# Covering the Helical Face of Barrier-to-Autointegration Factor with a Nanobody

## The surface under the nanobody

The target was barrier-to-autointegration factor, a small protein known for binding DNA, and the binder was a nanobody. The surface it covers is mostly helical, with short loops at the edges. No laboratory measurement of affinity supports the outcomes below; they, like the structures, were computed.

Target sequence: MSSTSQKHRDFVAEPMGEKPVGSLAGIGDVLGRKLEEKGFDKAYVVLGQFLVLRKDEELFREWLKETCGANAKQSRDCSGCLREWCDAFL

Starting nanobody: EVQLVESGGGLVQPGGSLRLSCAASGVTSSDYIMGWFRQAPGKGREFVATHINRGGRSRTNYADSVKGRFTISRDNAGNSVYLQMNSLRAEDTAVYYCLFLDLEGVRDGGLPLYWGQGTQVTVSS

Folding the sequences together gives this model.
């Protein structure tokens, strides 16, 4: 049994569709709003950025910190959520 | 299907400038990421710069090694992206690849990531 959050499990259980960026593990209202201001309003846009960085989670986490101020835990939660989603659906 | 054609590579002296172009055809999405990666001999592909186009909003990202020297841009009318490279150094020598990622395709559960054939940039005195 994973120690991942319910938010993480809910996200990876189905195709993300048009889910808001705040649906990603580690991305709450504050970080989500900052991301929306920079054009990352939907989870799939953030997934696009993750994919461009060739699933390099360290590089993605640095981008996330610079873009919305995510801390280490929030960044790991988000990148892990995206990686697991990709493994399941891509 | 999307096709990418790079141009603008060549031989240049250190301190010089080049402008790379990437023309995309077959694009049906209004939401996408375009950008550049490079590959030096014997190394893996390295991120250089990206431009995200999203509902009238855009964002650029650069690798630390090129910040302040390289500028990515897009033409207003089309699906072309450019990389202006200034103050070139020997370590910028590489094959530069254009990439295109269709964000609408990602939304729909695909992985429509496309690469160009590459253009050689050589910085040598």
């Amino acid at each position: 049994m994973s120690s991942t959050s319910q938010k993480h499990r809910d996200f990876v259980a189905e195709p993300m569709g048009e889910k808001p960026v705040g649906s990603l593990a580690g991305i709450g209202d504050v970080l989500g709003r900052k991301l929306e201001e920079k054009g990352f309003d939907k989870a799939y846009v953030v997934l696009g950025q993750f994919l461009v960085l060739r699933k390099d989670e360290e590089l993605f986490r640095e981008w996330l910190k610079e873009t919305c101020g995510a801390n280490a835990k929030q960044s790991r939660d988000c990148s892990g959520c995206l990686r697991e989603w990709c493994d399941a659906f891509l | 299907e999307v096709q990418l054609v790079e141009s603008g590579g060549g031989l240049v002296q250190p301190g010089g400038s080049l402008r790379l172009s990437c023309a995309a055809s077959g694009v049906t999405s209004s939401d996408y990421i375009m950008g550049w990666f490079r590959q030096a001999p014997g190394k893996g592909r390295e991120f250089v710069a990206t431009h995200i186009n999203r509902g009238g909003r855009s964002r650029t990202n650069y690798a630390d090694s090129v910040k302040g020297r390289f500028t990515i841009s897009r033409d207003n009318a089309g699906n072309s992206v450019y990389l202006q490279m200034n103050s070139l150094r020997a370590e910028d020598t590489a094959v530069y690849y254009c990439l295109f990622l269709d964000l609408e395709g990602v939304r729909d559960g695909g992985l429509p990531l496309y690469w160009g054939q590459g253009t050689q940039v050589t910085v040598s005195s």

On the target, the helices offer nonpolar ground at V45, L47, L51, V52 and L53, with the small G48 and the polar Q49 among them. Acidic E36, E37 and E66 lie on the same face. Loops add E18, G39, F40, D41 and the chain's last residue, L90. A binder here has to satisfy both greasy and charged neighbors.

The starting nanobody had no pose the model could place with confidence, so its own contacts can't be read. Each candidate below carried one edit to the running best, which at first was this starting design.

## The far stretch of CDR3

The first candidate carried G109N, in CDR3. Glycine has no side chain to offer, and its surroundings were unclear in the starting model. The G109N variant showed better predicted binding and became the running best. N109 now rested against the target's W85, probably because asparagine supplied a side chain where there had been none.

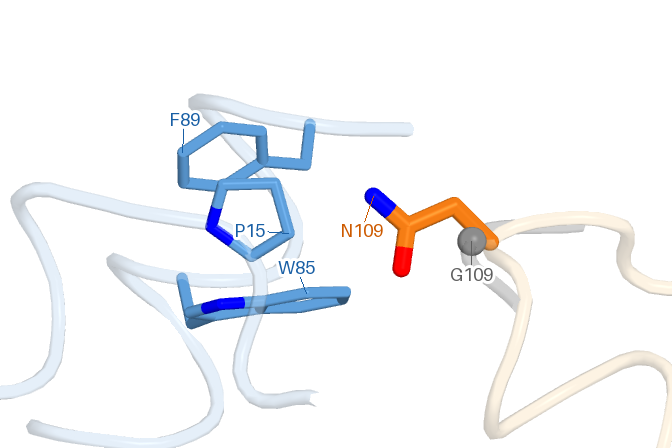
Close-up of G109N, with the old side chain in gray, the new one in orange and the target's P15, W85 and F89 in blue. Only one of the repeated predictions is pictured each time, with dashes for its possible hydrogen bonds; the discussion ignores those that don't recur across predictions.

Next came R107Y, also in CDR3. R107 lay against the target's E18 and Y44 and formed a salt bridge with E18. Scoring R107Y suggested much poorer binding to the target, so R107 stayed. The new pose was too uncertain to read, but tyrosine has no positive charge to pair with E18, a likely part of the loss.

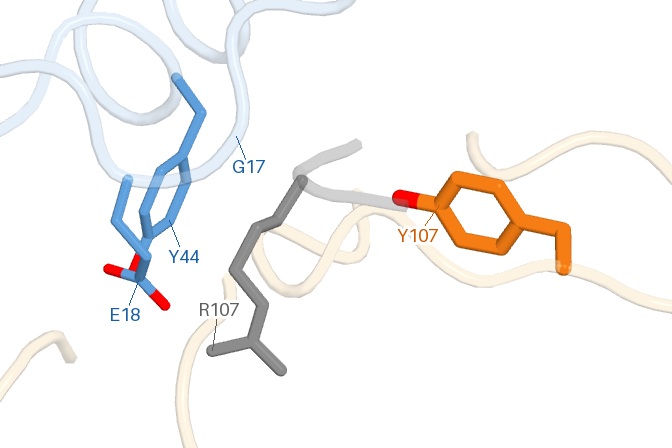
Close-up of R107Y, laid onto the earlier design's pose, with the target's G17, E18 and Y44.

R107A addressed the same arginine, with the same contacts at stake, but replaced it with a small side chain. In this model, R107A appeared to leave the binder worse at binding the target, though the setback was milder than tyrosine's. The edit was dropped. Again no reliable pose emerged; alanine, too, lacks the charge to answer E18.

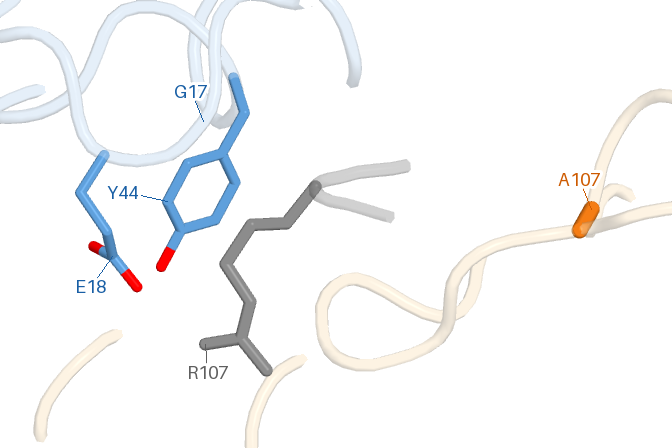
Close-up of R107A, laid onto the earlier design's pose, with the target's G17, E18 and Y44.

N109Y returned to the position beside the target's W85, exchanging asparagine for a larger aromatic residue. According to the structural model, N109Y left predicted binding about the same, and N109 was kept. Y109 still sat against W85, so either side chain seemed able to use that neighbor.

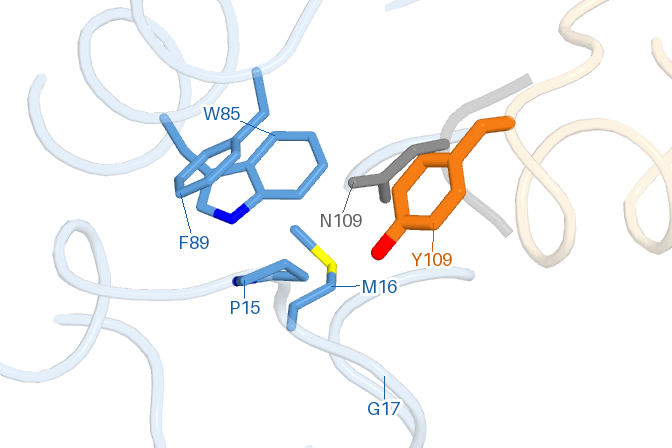
Close-up of N109Y, with the target's P15, M16, G17, W85 and F89.

## CDR2 and the middle of CDR3

I52L moved to CDR2, where I52 touched the target's F40. The edit kept the side chain nonpolar and changed only its shape. Where I52L was made, this binder's predicted affinity climbed steeply, and L52 joined the running best. L52 reached G39 as well as F40. Elsewhere, the binder's I33 now touched the target's Q49, T50 hydrogen-bonded to Q49, and R57 hydrogen-bonded to the backbone of E36, while a repulsive pairing of the binder's D64 with E66 disappeared. The wider set of contacts may account for the gain.

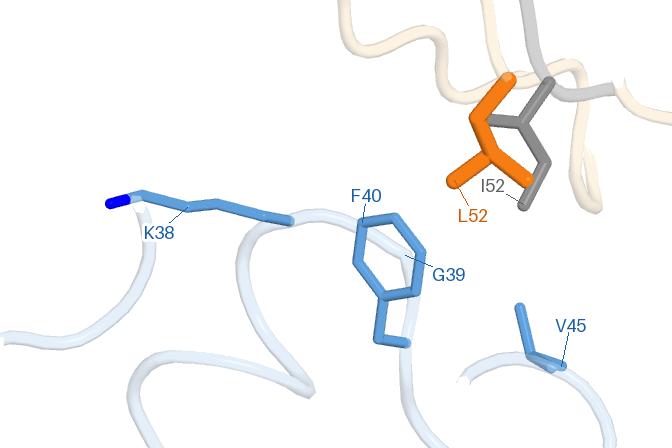
Close-up of I52L, with the target's K38, G39, F40 and V45.

L52W then put a much larger aromatic side chain at that position, in place of the leucine resting on G39 and F40. The model suggested that L52W left affinity for the target far lower than before, and L52 remained. The variant had no dependable pose; tryptophan's bulk may have been too much for this spot.

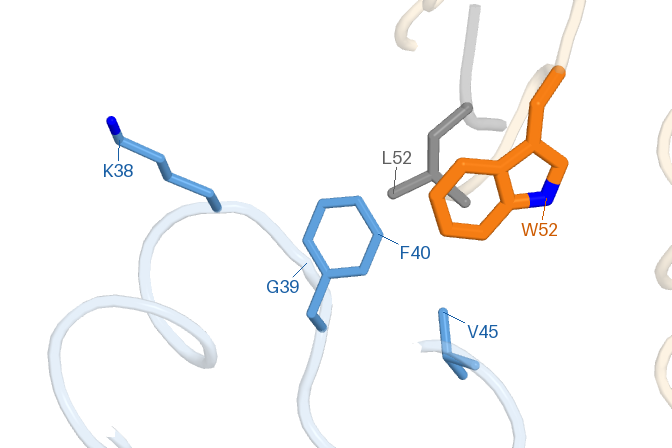
Close-up of L52W, with the target's K38, G39, F40 and V45.

V106T was an edit in CDR3, where V106 lay against the target's Y44 and L47. Threonine is close to valine in size but carries a hydroxyl group. The V106T variant showed far poorer predicted binding, and valine was retained. The model gave no trustworthy pose, but the added polarity probably suited these neighbors badly.

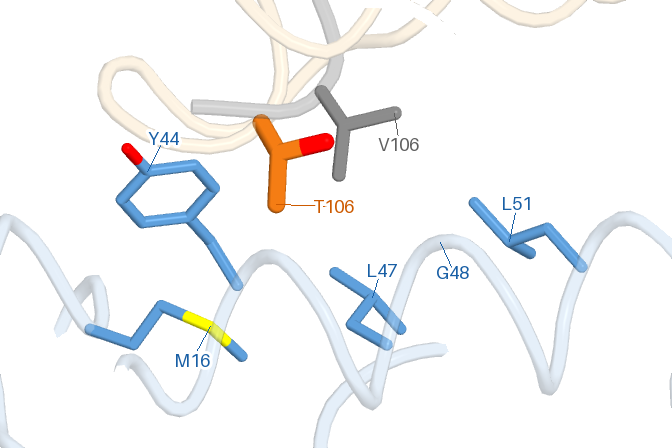
Close-up of V106T, with the target's M16, Y44, L47, G48 and L51.

L52R tested a long, positively charged side chain where L52 touched G39 and F40. Scoring L52R suggested much poorer binding to the target, so the running best was unchanged. No firm pose came out of the model. A charge in place of a nonpolar contact is a plausible cause.

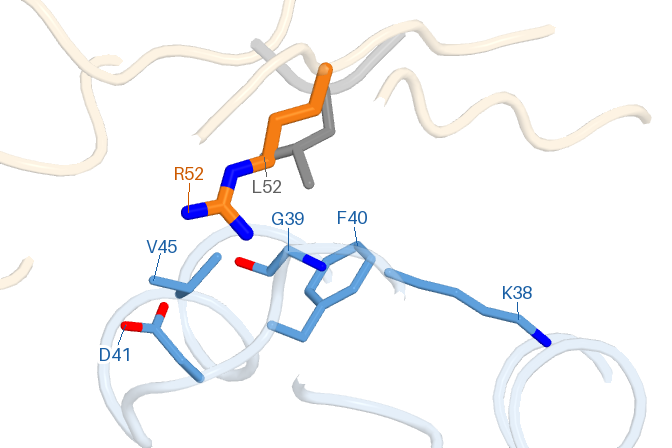
Close-up of L52R, laid onto the earlier design's pose, with the target's K38, G39, F40, D41 and V45.

R57E reversed a charge in CDR2. The side chain of R57 had been hydrogen-bonded to the backbone of the target's E36 and E37. In this model, R57E appeared to leave the binder far worse at binding the target, and R57 was kept. E57 held no lasting contact. I33 and T50 lost their contacts with Q49, the binder's F37 lost its contact with the target's R54, and D64 again sat near the like-charged E66. Negative glutamate was probably unwelcome beside two acidic residues.

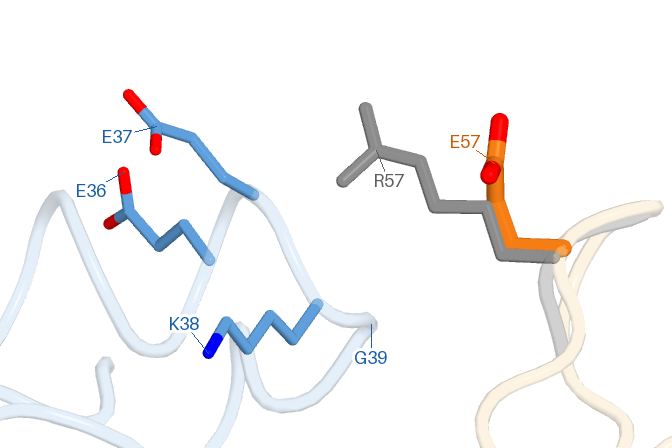
Close-up of R57E, with the target's E36, E37, K38 and G39.

## The nonpolar core of CDR3 and its CDR1 neighbor

L111V shortened a nonpolar side chain in CDR3 that touched the target's L51 and L90. According to the structural model, L111V increased predicted binding to the target, and V111 entered the running best. It touched the same two residues as before, so the contacts do not explain the improvement.

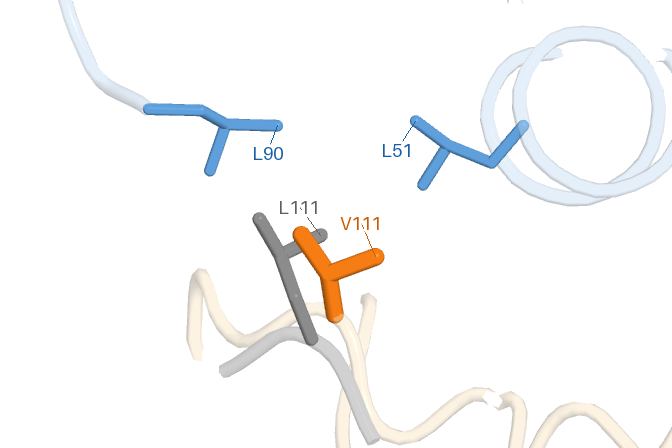
Close-up of L111V, with the target's L51 and L90.

L103Y was made at another CDR3 leucine, one that sat against the target's V45. Where L103Y was made, this binder's predicted affinity slipped a long way, and L103 stayed. The model could not settle the variant's pose. Tyrosine's larger ring may not have been accommodated here.

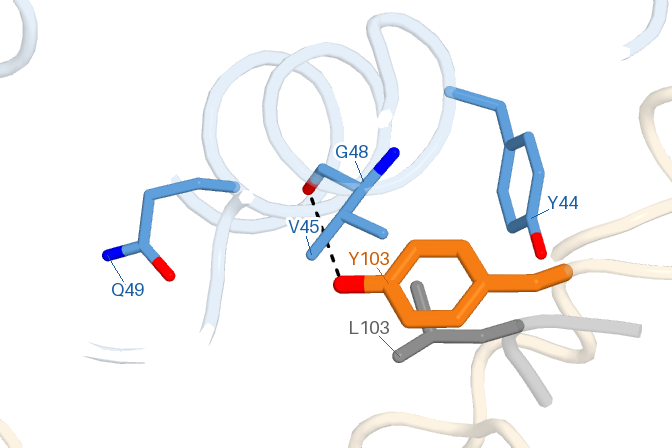
Close-up of L103Y, with the target's Y44, V45, G48 and Q49.

L101E placed a negative charge where the binder's L101 had rested on the target's G48 and V52. The model suggested that L101E left affinity for the target far lower than before, and the edit was not carried forward. With no reliable pose to inspect, the likeliest reason is the charge itself, set against a nonpolar contact.

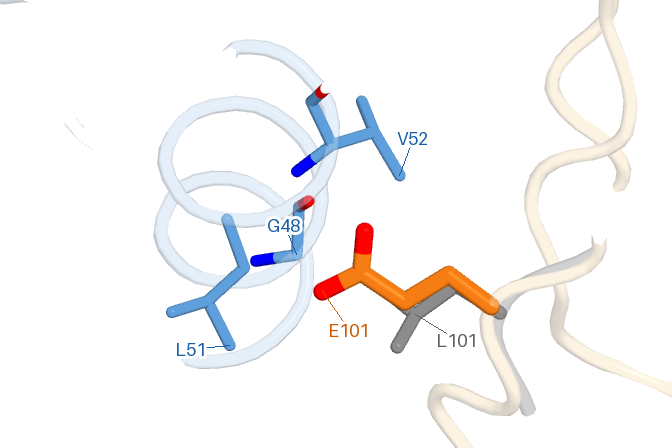
Close-up of L101E, laid onto the earlier design's pose, with the target's G48, L51 and V52.

I33M turned to CDR1, where I33 touched the target's G48, Q49 and V52. Methionine is also nonpolar, but longer and more flexible. The I33M variant showed poorer predicted binding, and isoleucine was kept. M33 touched the same three residues, but the binder's T50 gave up its hydrogen bond to Q49 and lay against V52 instead. That lost bond may have contributed.

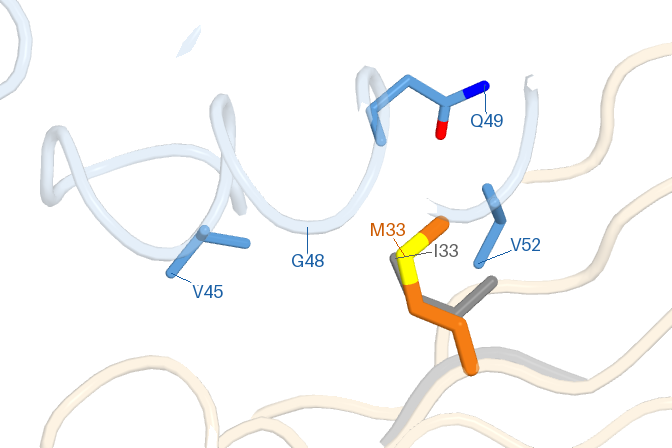
Close-up of I33M, with the target's V45, G48, Q49 and V52.

L101D brought a shorter acidic side chain to the leucine position facing G48 and V52. Scoring L101D suggested much poorer binding to the target, and L101 again stayed. The pose was not dependable. As with glutamate, a negative charge probably fitted poorly beside V52.

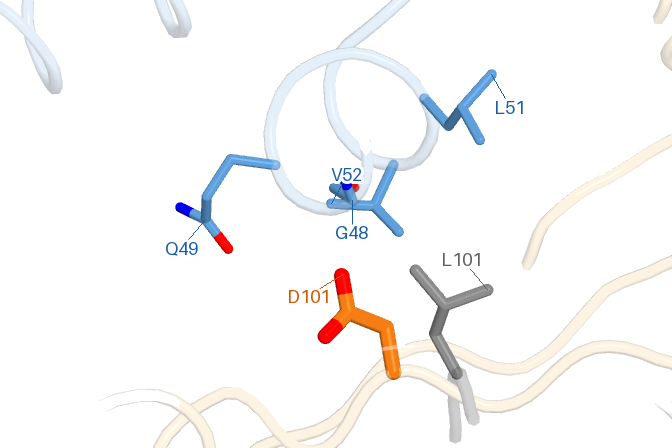
Close-up of L101D, with the target's G48, Q49, L51 and V52.

## Around the edges of CDR3 and CDR2

G110R gave CDR3 a long, charged side chain where glycine had made no lasting contact with the target. In this model, G110R appeared to leave the binder better at binding the target, and R110 joined the running best. The new arginine only grazed L90, too little to explain the gain.

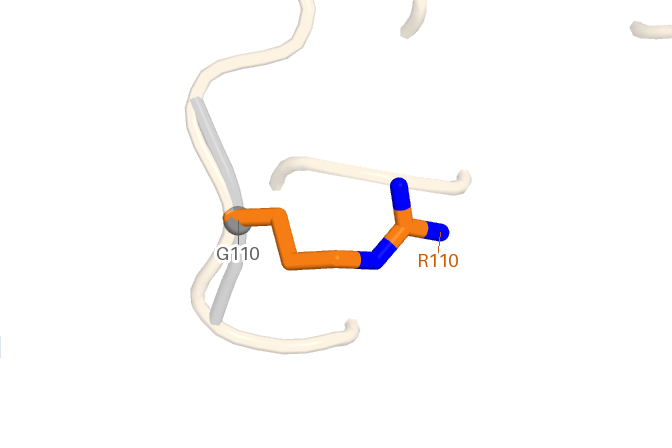
Close-up of G110R, with no target residue close enough to be drawn.

R54L removed a charge from CDR2. The binder's R54 lay against the target's G39 and V45, formed a salt bridge with D41 and hydrogen-bonded to Y44. According to the structural model, R54L sharply decreased predicted binding to the target, so R54 was retained. L54 touched only V45. R57 picked up a salt bridge with D41 but left G39, and I33 and T50 lost their contacts with Q49. Leucine could not replace the arginine's polar interactions, which probably mattered.

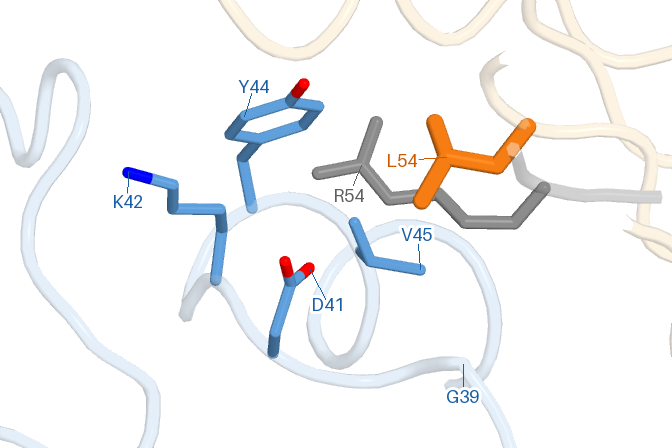
Close-up of R54L, with the target's G39, D41, K42, Y44 and V45.

L103F put a ring without a hydroxyl group at the leucine touching V45. Where L103F was made, this binder's predicted affinity slipped a long way, and leucine was kept. F103 actually touched more of the target, reaching Y44 and G48 besides V45. However, I33 lost G48 and Q49, T50 lost its hydrogen bond to Q49, and like charges came close at two places: the binder's R45 with the target's R54, and D64 with E66. The larger ring may have gained its contacts at its neighbors' expense.

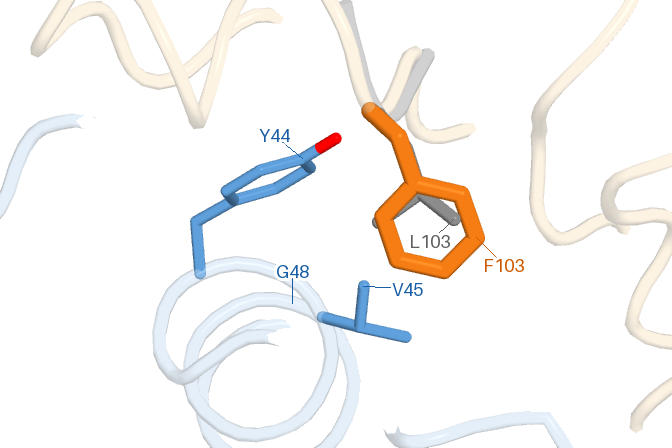
Close-up of L103F, with the target's Y44, V45 and G48.

L99I exchanged one nonpolar side chain for another of the same size in CDR3, where L99 touched the target's V52. The model suggested that L99I left affinity for the target about where it was, and L99 was kept. I99 still rested on V52, consistent with the small change.

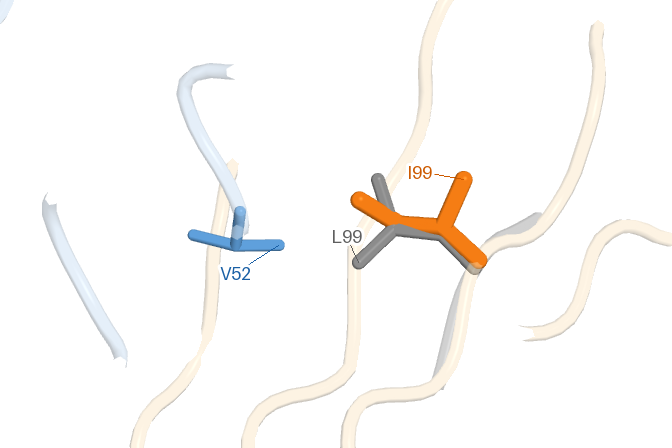
Close-up of L99I, with the target's V52.

## The complete interface

The best design overall carried I52L, G109N, G110R and L111V. Its predicted binding was far better than the starting design's, and its modelled interface was confident.

Final nanobody: EVQLVESGGGLVQPGGSLRLSCAASGVTSSDYIMGWFRQAPGKGREFVATHLNRGGRSRTNYADSVKGRFTISRDNAGNSVYLQMNSLRAEDTAVYYCLFLDLEGVRDNRVPLYWGQGTQVTVSS

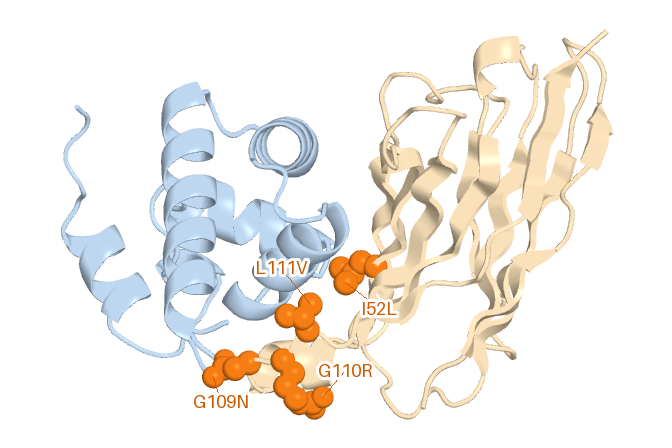
The whole final complex, with the target in pale blue, the binder in pale orange and the side chains that differ from the start as orange spheres.

## What this surface wants from a binder

The predictions favor a nonpolar center with closely matched shapes. Leucine suited position 52 better than isoleucine, tryptophan or arginine. L101 should stay free of acidic charge, L103 should not become a large aromatic residue, and V106 should not become threonine. I33 was preferred to methionine, while position 99 accepted leucine or isoleucine.

Around that center, they favor arginine at 54, where it meets D41 and Y44, and at 57, where glutamate did badly. R107 also outdid alanine and tyrosine, though its salt bridge with E18 was absent from the final model, so the role of charge there is less certain.

Position 109 favored a side chain that can meet W85, with asparagine and tyrosine about equal. Arginine at 110 and valine at 111 were predicted to help for reasons the contacts leave open. The main things to avoid are charge against the nonpolar strip, oversized side chains at 52 and 103, and edits that cost I33 and T50 their contacts with Q49.